User: One tyrosine on a strand of the target UPF0250 protein A3E87_08110 sits beside a stretch rich in lysine and polar residues. How does the starting nanobody meet it? These are the sequences.

Target: MPTEQPSALQFPCEFPIKVIGNNSETFEIEVLTIIKQYVRNLRENAIRTKPSKNSKYLAITITINAQSQQQLDTIYQALNQCPLVQIAL
Starting binder: QVQLQESGGGLVQAGGSLRLSCAASGRTISDLVIGWFRKAPGKEREFVAAIIVSDDDTYYADSVKGRFAFSRDNAKNTVYLQMNSLKPEDTAVYYCVAKVLRSEGLSAEDFILYWGQGTQVTVSS

Modelled complex:
């Protein structure tokens, strides 16, 4: 995440996390597992997916109710360390 | 190490166009996944677009699909985001981000997320 001089985010807020990774059977499960470690009340319809044109990659959007900048930073750190994730935005 | 330099922002009237540039050094753009997000005052950061350069796989947010498009110049090691039919709600600081596309074998560089400095886009009504 870029270092921003003072954050404009006011918490709690709805925050969409975009994750692109290899389109494997476990990718969506692993992303969800990571998110659930840091988010208590993930809604059932919080997740949208879209495969790439050649189906090699999958884009996942997870909308969370973010409680703090520290929570977001921790989630992005975990996602970026996941071998199945190409990028988290 | 990868460094990113954004350019191409500015002030434009609604309906106008701008082309953002994300110039990379340290790695060829074909080794990278490159994305754009934007941040407007009082709003959460928003995903705009991403490209897996080697596969020419592009992803666009629904709010920009059909109006924004990637292009590239390999000789300048640069990815462009062409922004057409701009609206006042597109006003934001646009950030280019990149990560080395993972293949077999992982290194510390494979986990580093690189950021540009941000470029302001202002769309007046």
């Amino acid at each position: 995440m870029p270092t921003e001089q003072p954050s404009a985010l006011q918490f709690p807020c709805e925050f969409p996390i975009k994750v692109i990774g290899n389109n494997s059977e476990t990718f969506e499960i692993e992303v969800l597992t990571i998110i659930k470690q840091y988010v208590r009340n993930l809604r059932e319809n919080a997740i949208r997916t879209k495969p790439s044109k050649n189906s090699k990659y999958l884009a996942i959007t997870i909308t969370i109710n973010a409680q703090s900048q520290q929570q977001l930073d921790t989630i992005y750190q975990a996602l970026n360390q996941c071998p199945l994730v190409q990028i988290a935005l | 190490q990868v460094q990113l330099q954004e350019s191409g922002g500015g002030l434009v009237q609604a309906g106008g166009s701008l082309r953002l540039s994300c110039a990379a050094s340290g790695r060829t753009i074909s080794d990278l996944v490159i994305g754009w997000f934007r941040k407007a005052p009082g709003k959460e950061r928003e995903f705009v677009a991403a490209i897996i350069v080697s596969d020419d796989d592009t992803y666009y947010a629904d709010s920009v699909k059909g109006r924004f498009a990637f292009s590239r110049d390999n000789a300048k090691n640069t990815v462009y985001l062409q922004m057409n039919s701009l609206k006042p709600e597109d006003t934001a600081v646009y950030y280019c981000v990149a990560k080395v596309l993972r293949s077999e074998g992982l290194s510390a560089e494979d986990f580093i997320l690189y950021w540009g400095q941000g470029t302001q886009v202002t769309v007046s009504s």

Reply: That tyrosine is target Y57, counting straight along the chain as shown, as for every residue here. Three residues of the binder's second loop, CDR2, reach it: I52 and D55 pack on it, as does D57, and D55 also hydrogen-bonds to it. D55 pairs its negative charge with target K56 as well. Further along, CDR3 covers target residues 80 to 87, and CDR1 adds V33 against target I87. Nothing here was measured: the structures and the binding outcomes are all computed predictions.

User: Take the starting design as the baseline. The first trial makes three swaps: G to F at position 35, K to L at position 99 and L to Y at position 106. Binder G35 has no steady target contact, K99 hydrogen-bonds to target N80 and packs on I87, and L106 packs on P83. In the computational model, do these swaps tighten or loosen the complex?

Reply: They loosen it, by a wide predicted margin, so the baseline stays. The model settles on no reliable pose, so there are no new contacts to read. One likely factor is that leucine's side chain cannot replace the hydrogen bonds lysine makes to N80, but the three swaps can't be separated.

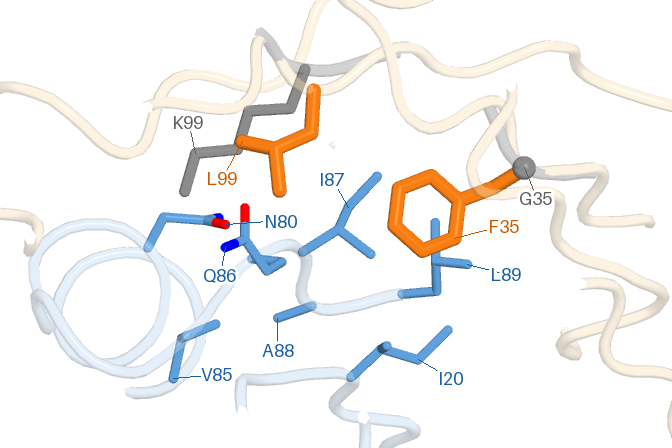
G to F at position 35 and K to L at position 99, laid onto the earlier pose, with the old side chains gray, the new ones orange and target residues such as N80, I87 and L89 blue. These views use one predicted model apiece and draw its polar contacts as dashes; some don't hold up in repeat predictions, and the text doesn't count them.

User: Now CDR2, with D to L at position 55 and D to N at position 57. Binder D55 has its salt bridge to target K56 and its contacts with Y57; D57 packs on S52 and Y57 and hydrogen-bonds to N54. We are deciding which designs to keep, so should this variant bind worse than the baseline?

Reply: Yes, far worse, according to the prediction, and the baseline is unchanged. Again the modelled pose is too uncertain to give new contacts. Both swaps remove a negative charge near target K56, which plausibly hurts, though the trial doesn't show which one matters more.

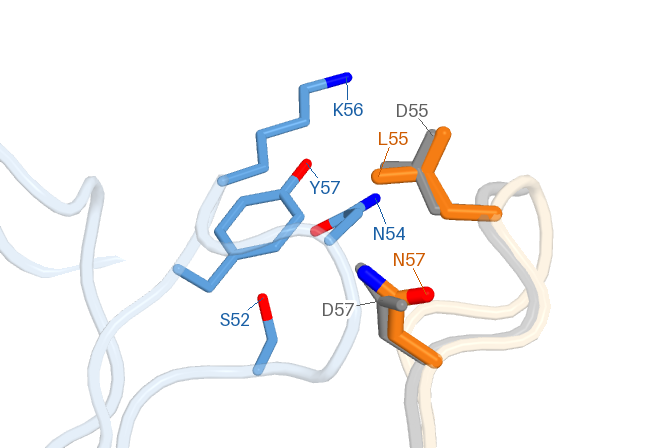
D to L at position 55 and D to N at position 57, laid onto the earlier pose near target S52, N54, K56 and Y57.

User: Back to CDR3: R to P at position 102, F to L at position 111 and L to I at position 113. The side chain of binder R102 hydrogen-bonds to the backbone of target N80, C82 and V85, and its own backbone bonds to Q86. F111 packs on Q81, and L113 on I87. What's the likely effect?

Reply: Likely a large loss in binding, so the baseline holds. No dependable pose comes out. Proline has no backbone N–H and no polar side chain, so it probably gives up much of what R102 was doing; the other two swaps may contribute too.

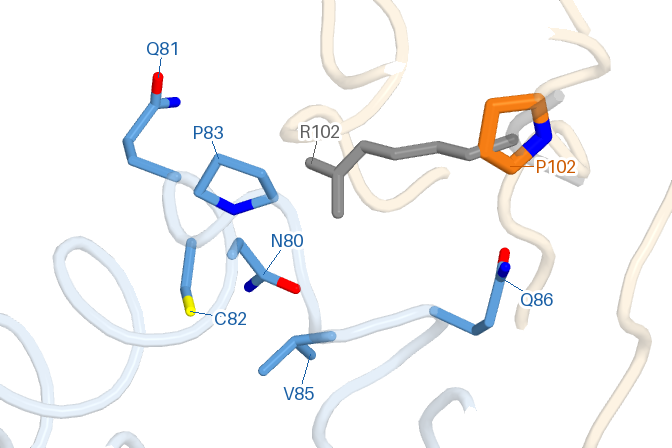
R to P at position 102, laid onto the earlier pose beside target N80, C82, P83, V85 and Q86.

User: A single swap next, V to A at position 33. Binder V33 packs on target I87. Does it bring about stronger binding than the baseline's?

Reply: No, binding is predicted to weaken, plainly but less severely than in the earlier trials. The baseline remains. The new contacts can't be read with confidence; the simplest inference is that alanine offers less surface to I87.

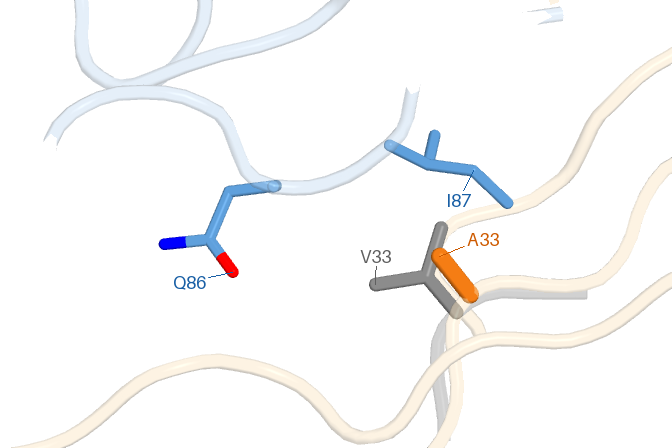
V to A at position 33, near target Q86 and I87.

User: What about D to E at position 55 with K to V at position 99? Binder D55 bridges to target K56 and contacts Y57, while K99 hydrogen-bonds to N80 and packs on I87. Would you call the result a stronger or weaker binder?

Reply: Weaker, and by a lot, in the model's estimate. The baseline is kept. The pose is unreliable here as well. Glutamate keeps the negative charge but valine loses lysine's charge and hydrogen bonds, so the second swap is the likelier culprit, without being proven so.

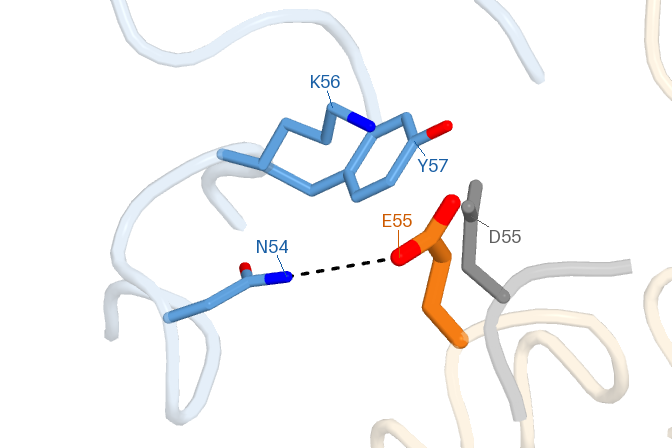
D to E at position 55, near target N54, K56 and Y57.

User: Then three swaps together: V to Y at position 33, G to F at position 35 and L to A at position 101. Binder V33 packs on target I87, G35 makes no steady contact, and L101 packs on Q86. Are they likely to be harmful to binding?

Reply: Yes, likely very harmful, and the baseline stands. No trustworthy contacts emerge. Two of the swaps add large aromatic rings where the binder had small residues, so crowding is a reasonable guess, but the blame can't be divided among the three.

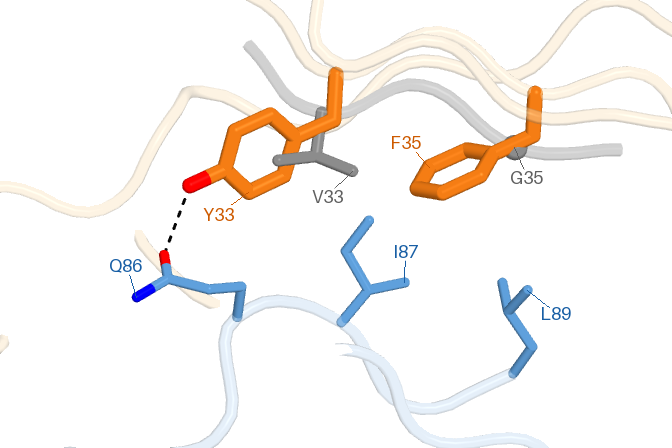
V to Y at position 33 and G to F at position 35, near target Q86, I87 and L89.

User: Position 33 once more, by itself: V to L. The old side chain still packs on target I87. Does this tighten or loosen the modelled complex?

Reply: It loosens it, a plain predicted loss, so V33 stays in the baseline. The new pose is not clear enough to show why. Since leucine is larger than valine and alanine smaller, the position may simply be sensitive to size.

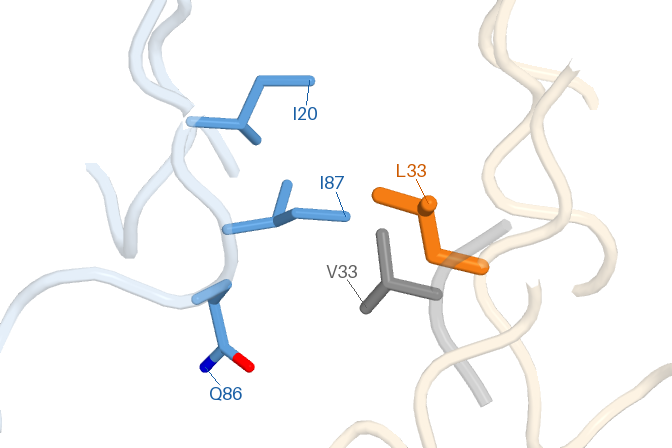
V to L at position 33, near target I20, Q86 and I87.

User: Now D to E at position 55 with R to Y at position 102. Binder D55 has the K56 salt bridge and the Y57 contacts; R102 bonds through its side chain to the backbone of target N80, C82 and V85, and through its backbone to Q86. Should we expect this variant to bind worse than the baseline?

Reply: No, about the same, so it isn't carried forward. This time the contacts can be read. Binder E55 keeps the salt bridge to K56 but drops the contacts with Y57. Y102 packs on P83 and Q86, its side chain bonds to the backbone of P83 and L84, and its backbone bond to Q86 survives. Binder D56 also gains a salt bridge to target K53. Gains and losses probably offset one another.

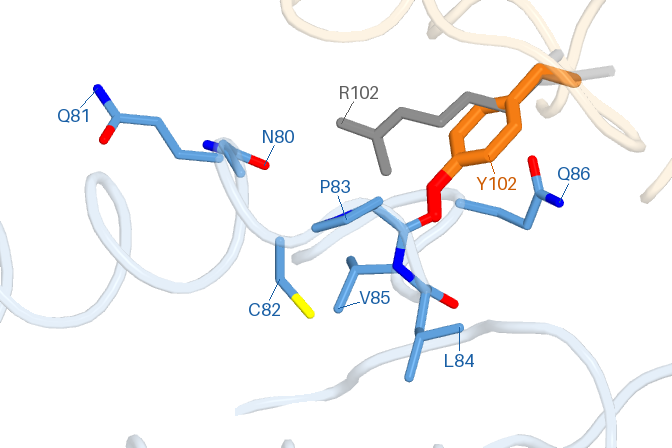
R to Y at position 102, near target N80, C82, P83, L84 and Q86.

User: On the same baseline, try Y to F at position 59. Binder Y59 packs on target I20, S52 and A59. What's the likely effect?

Reply: Likely a large gain in binding, and this variant becomes the new baseline. Binder F59 still packs on those three and adds P51, Y57 and L58. Nearby, binder D57 gains hydrogen bonds to S52 and to the backbone of K53. Losing the polar hydroxyl probably suits a largely nonpolar patch.

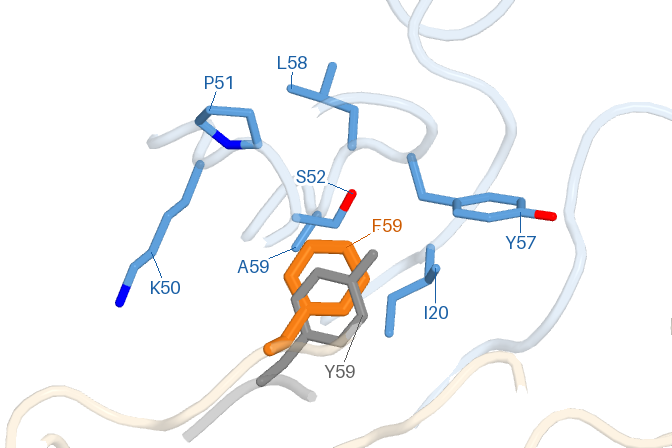
Y to F at position 59, near target I20, P51, S52, Y57, L58 and A59.

User: With F59 in place, three more swaps: V to T at position 33, R to L at position 102 and L to Q at position 113. Binder V33 packs on target I87, as does L113. R102 packs on P83, and bonds to the backbone of N80, C82 and V85 and, through its own backbone, to Q86. Does this give stronger binding than the baseline?

Reply: Yes, plainly stronger binding is predicted, and all three swaps are carried forward. Binder T33 keeps I87 and adds a hydrogen bond to Q86. L102 loses the arginine side chain's bonds but packs on P83, V85 and Q86, with its backbone bond intact. Q113 packs on N80 and I87 and bonds to the backbone of A88. The new polar contacts at 33 and 113 may help, but no single swap can claim the gain.

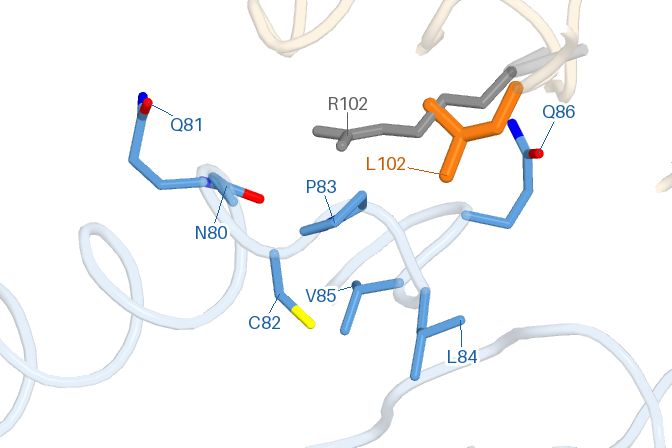
R to L at position 102, near target N80, C82, P83, V85 and Q86.

User: Suppose position 59 goes back, F to Y, along with Q to I at position 113. Binder F59 now packs on I20, P51, S52, Y57, L58 and A59 of the target, and Q113 on N80 and I87, with a bond to the backbone of A88. Stronger or weaker?

Reply: Weaker, by a large predicted margin, so the baseline keeps F59 and Q113. Binder Y59 holds only I20 and A59, and I113 only N80. D57 also loses its bonds to S52 and the K53 backbone. Isoleucine's side chain can't hydrogen-bond, which probably explains the lost link to A88, but the two swaps share the result.

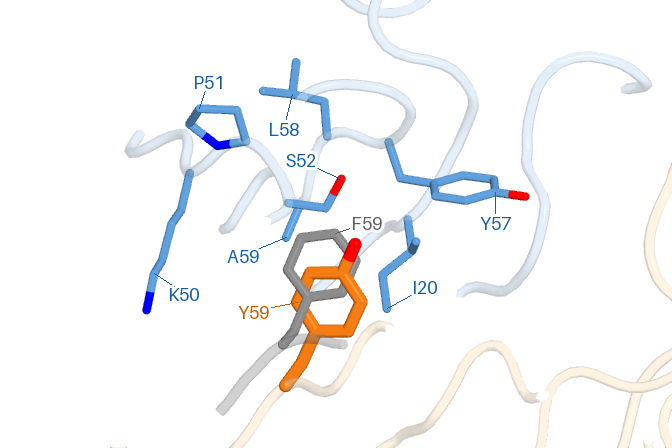
F to Y at position 59, near target I20, P51, S52, Y57, L58 and A59.

User: Two CDR3 swaps now: A to I at position 98 and A to P at position 108. Binder A98 only grazes target I87, and A108 has no steady contact. Are they likely to be harmful?

Reply: No, likely beneficial, a plain predicted gain, and both join the baseline. Yet neither residue's own contacts change. Elsewhere, binder W115 now packs on target Y76 and L89, while R45 loses its bond to Y76 and F111 its packing on P83. The direct contacts don't explain the gain, nor which swap brings it.

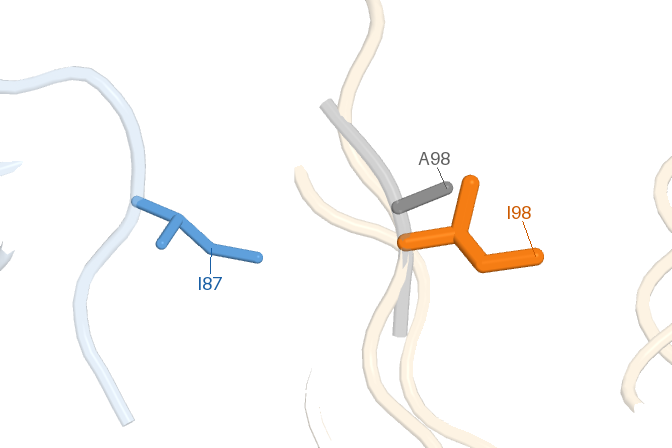
A to I at position 98, near target I87.

User: From that baseline, F to Y at position 111. Binder F111 lies at the edge of the contact with target N80. Does the swap tighten or loosen the complex?

Reply: Neither; the modelled binding is about the same, and the baseline keeps F111. Binder Y111 packs on N80 and Q81, but this extra contact seems to add little.

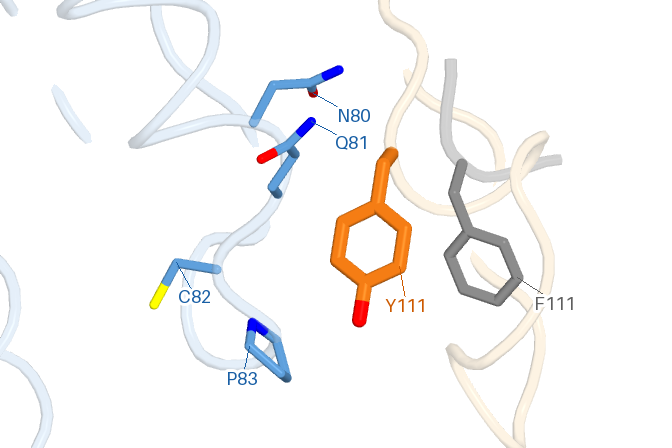
F to Y at position 111, near target N80, Q81, C82 and P83.

User: Next, D to G at position 57 and K to L at position 99. Binder D57 now hydrogen-bonds to S52 and to the backbone of K53, N54 and K56, and packs on N54 and Y57. K99 bonds to the backbone of V85 and packs on I87. Should this bind worse than the baseline?

Reply: Yes, far worse by prediction, and the baseline is untouched. No firm pose is available. Neither glycine nor leucine has a side chain able to make the old hydrogen bonds, so both swaps are plausible causes.

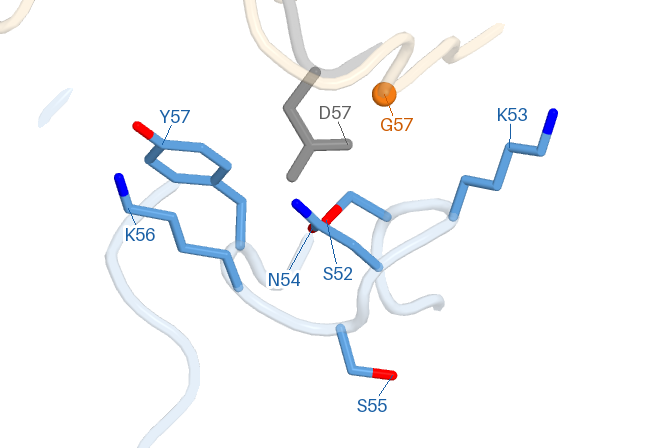
D to G at position 57, near target S52, K53, N54, K56 and Y57.

User: Then test position 57 alone, D to M. The old binder D57 has the same bonds to S52 and the backbone of K53, N54 and K56. What's the likely effect?

Reply: Likely a large loss in binding, so D57 stays. Binder M57 still packs on S52 and Y57 but makes none of those hydrogen bonds, and the whole pose shifts. T58 loses its backbone pairing with target K53, and F59 loses P51 and Y57. Here the swap stands alone, and the missing polar, charged group is the likely reason.

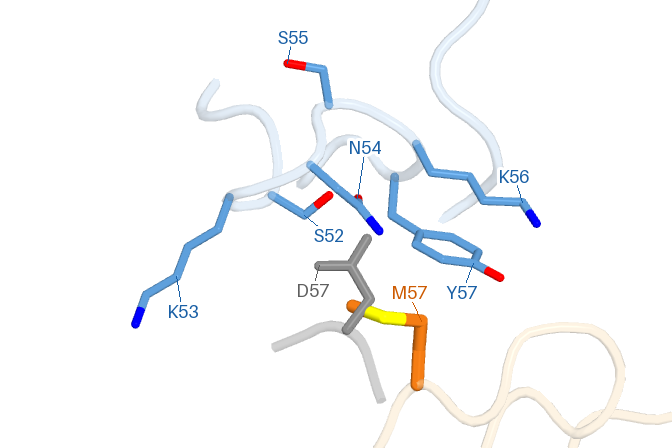
D to M at position 57, near target S52, K53, N54, K56 and Y57.

User: How about T to I at position 58 with Q to W at position 113? Binder T58 pairs backbone to backbone with target K53; Q113 packs on N80, I87 and A88 and bonds to the backbone of A88. Does stronger binding result?

Reply: No, binding is expected to weaken greatly, and the baseline remains. The new pose can't be trusted. Tryptophan is much bulkier than glutamine and may not fit, but the swap at 58 could matter too.

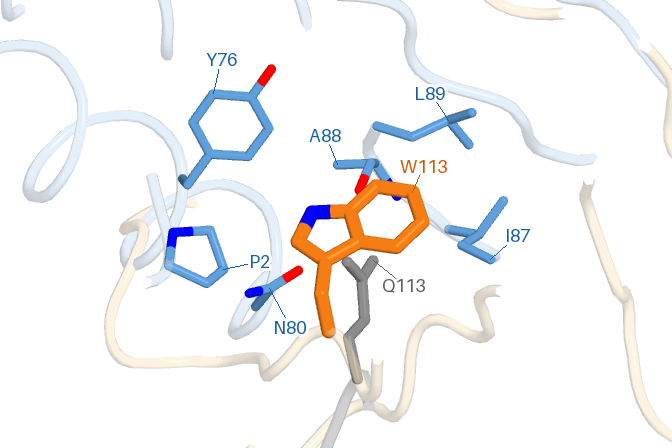
Q to W at position 113, laid onto the earlier pose near target Y76, N80, I87, A88 and L89.

User: And F to Y at position 59 with Q to L at position 113? Binder F59 has its six-residue patch from target I20 to A59, and Q113 its contacts with N80, I87 and A88. Would that be a stronger or weaker binder?

Reply: Weaker, again by a large predicted margin, so the baseline is not replaced. Binder Y59 keeps P51, S52 and A59 but loses I20, Y57 and L58. L113 packs only on N80, and W115 lets go of Y76 and L89. Leucine cannot make glutamine's side-chain hydrogen bond, a probable part of the loss, though the swap at 59 is mixed in.

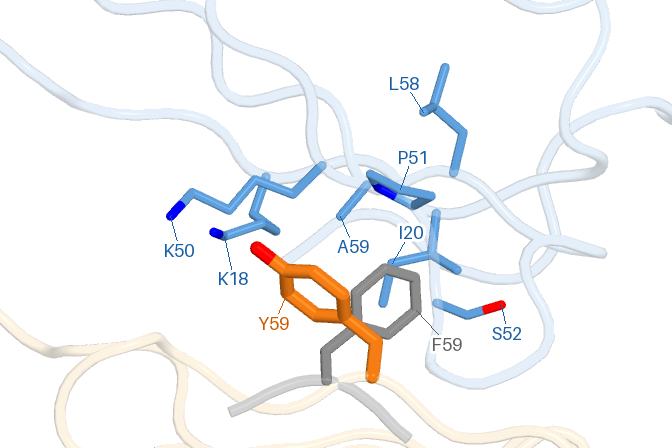
F to Y at position 59, near target I20, P51, S52, L58 and A59.

User: Which design is the overall best, then?

Reply: The baseline set by the swaps at 98 and 108. It differs from the start by T33, F59, I98, L102, P108 and Q113, and is predicted to bind far better than the start.

Final binder: QVQLQESGGGLVQAGGSLRLSCAASGRTISDLTIGWFRKAPGKEREFVAAIIVSDDDTFYADSVKGRFAFSRDNAKNTVYLQMNSLKPEDTAVYYCVIKVLLSEGLSPEDFIQYWGQGTQVTVSS

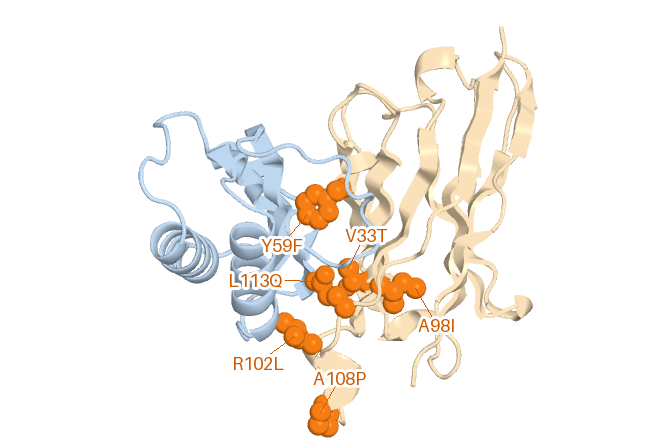
The whole final complex, with the target pale blue, the binder pale orange and the side chains that differ from the start shown as orange spheres.

User: What does this target want from a binder?

Reply: The predictions favor a nonpolar aromatic at binder position 59, over target I20, P51, Y57, L58 and A59. Phenylalanine is the best supported choice: it helps alone, and both returns to tyrosine, each paired with another swap, go badly.

Beside it, position 57 needs aspartate, to hydrogen-bond along target residues 52 to 56. Methionine fails there alone; asparagine and glycine fail in company. Position 55 should probably stay acidic to face target K56. Glutamate is tolerated in one pairing, so the exact length may matter less than the charge.

In CDR3, keep lysine at 99, since every trial that replaces it with leucine or valine fares far worse, though always alongside other swaps. Glutamine looks best at 113, where it reaches the backbone of target A88; isoleucine, leucine and tryptophan all appear in losing combinations. Position 102 is more forgiving: leucine and tyrosine both keep the backbone bond to target Q86, while proline is best avoided.

At position 33, facing target Q86 and I87, stay near valine's size. Threonine belongs to a winning set, whereas alanine and leucine each lose alone. Avoid phenylalanine at 35, present in two poor combinations. Isoleucine at 98 and proline at 108 are worth keeping as a pair, with the reason still open.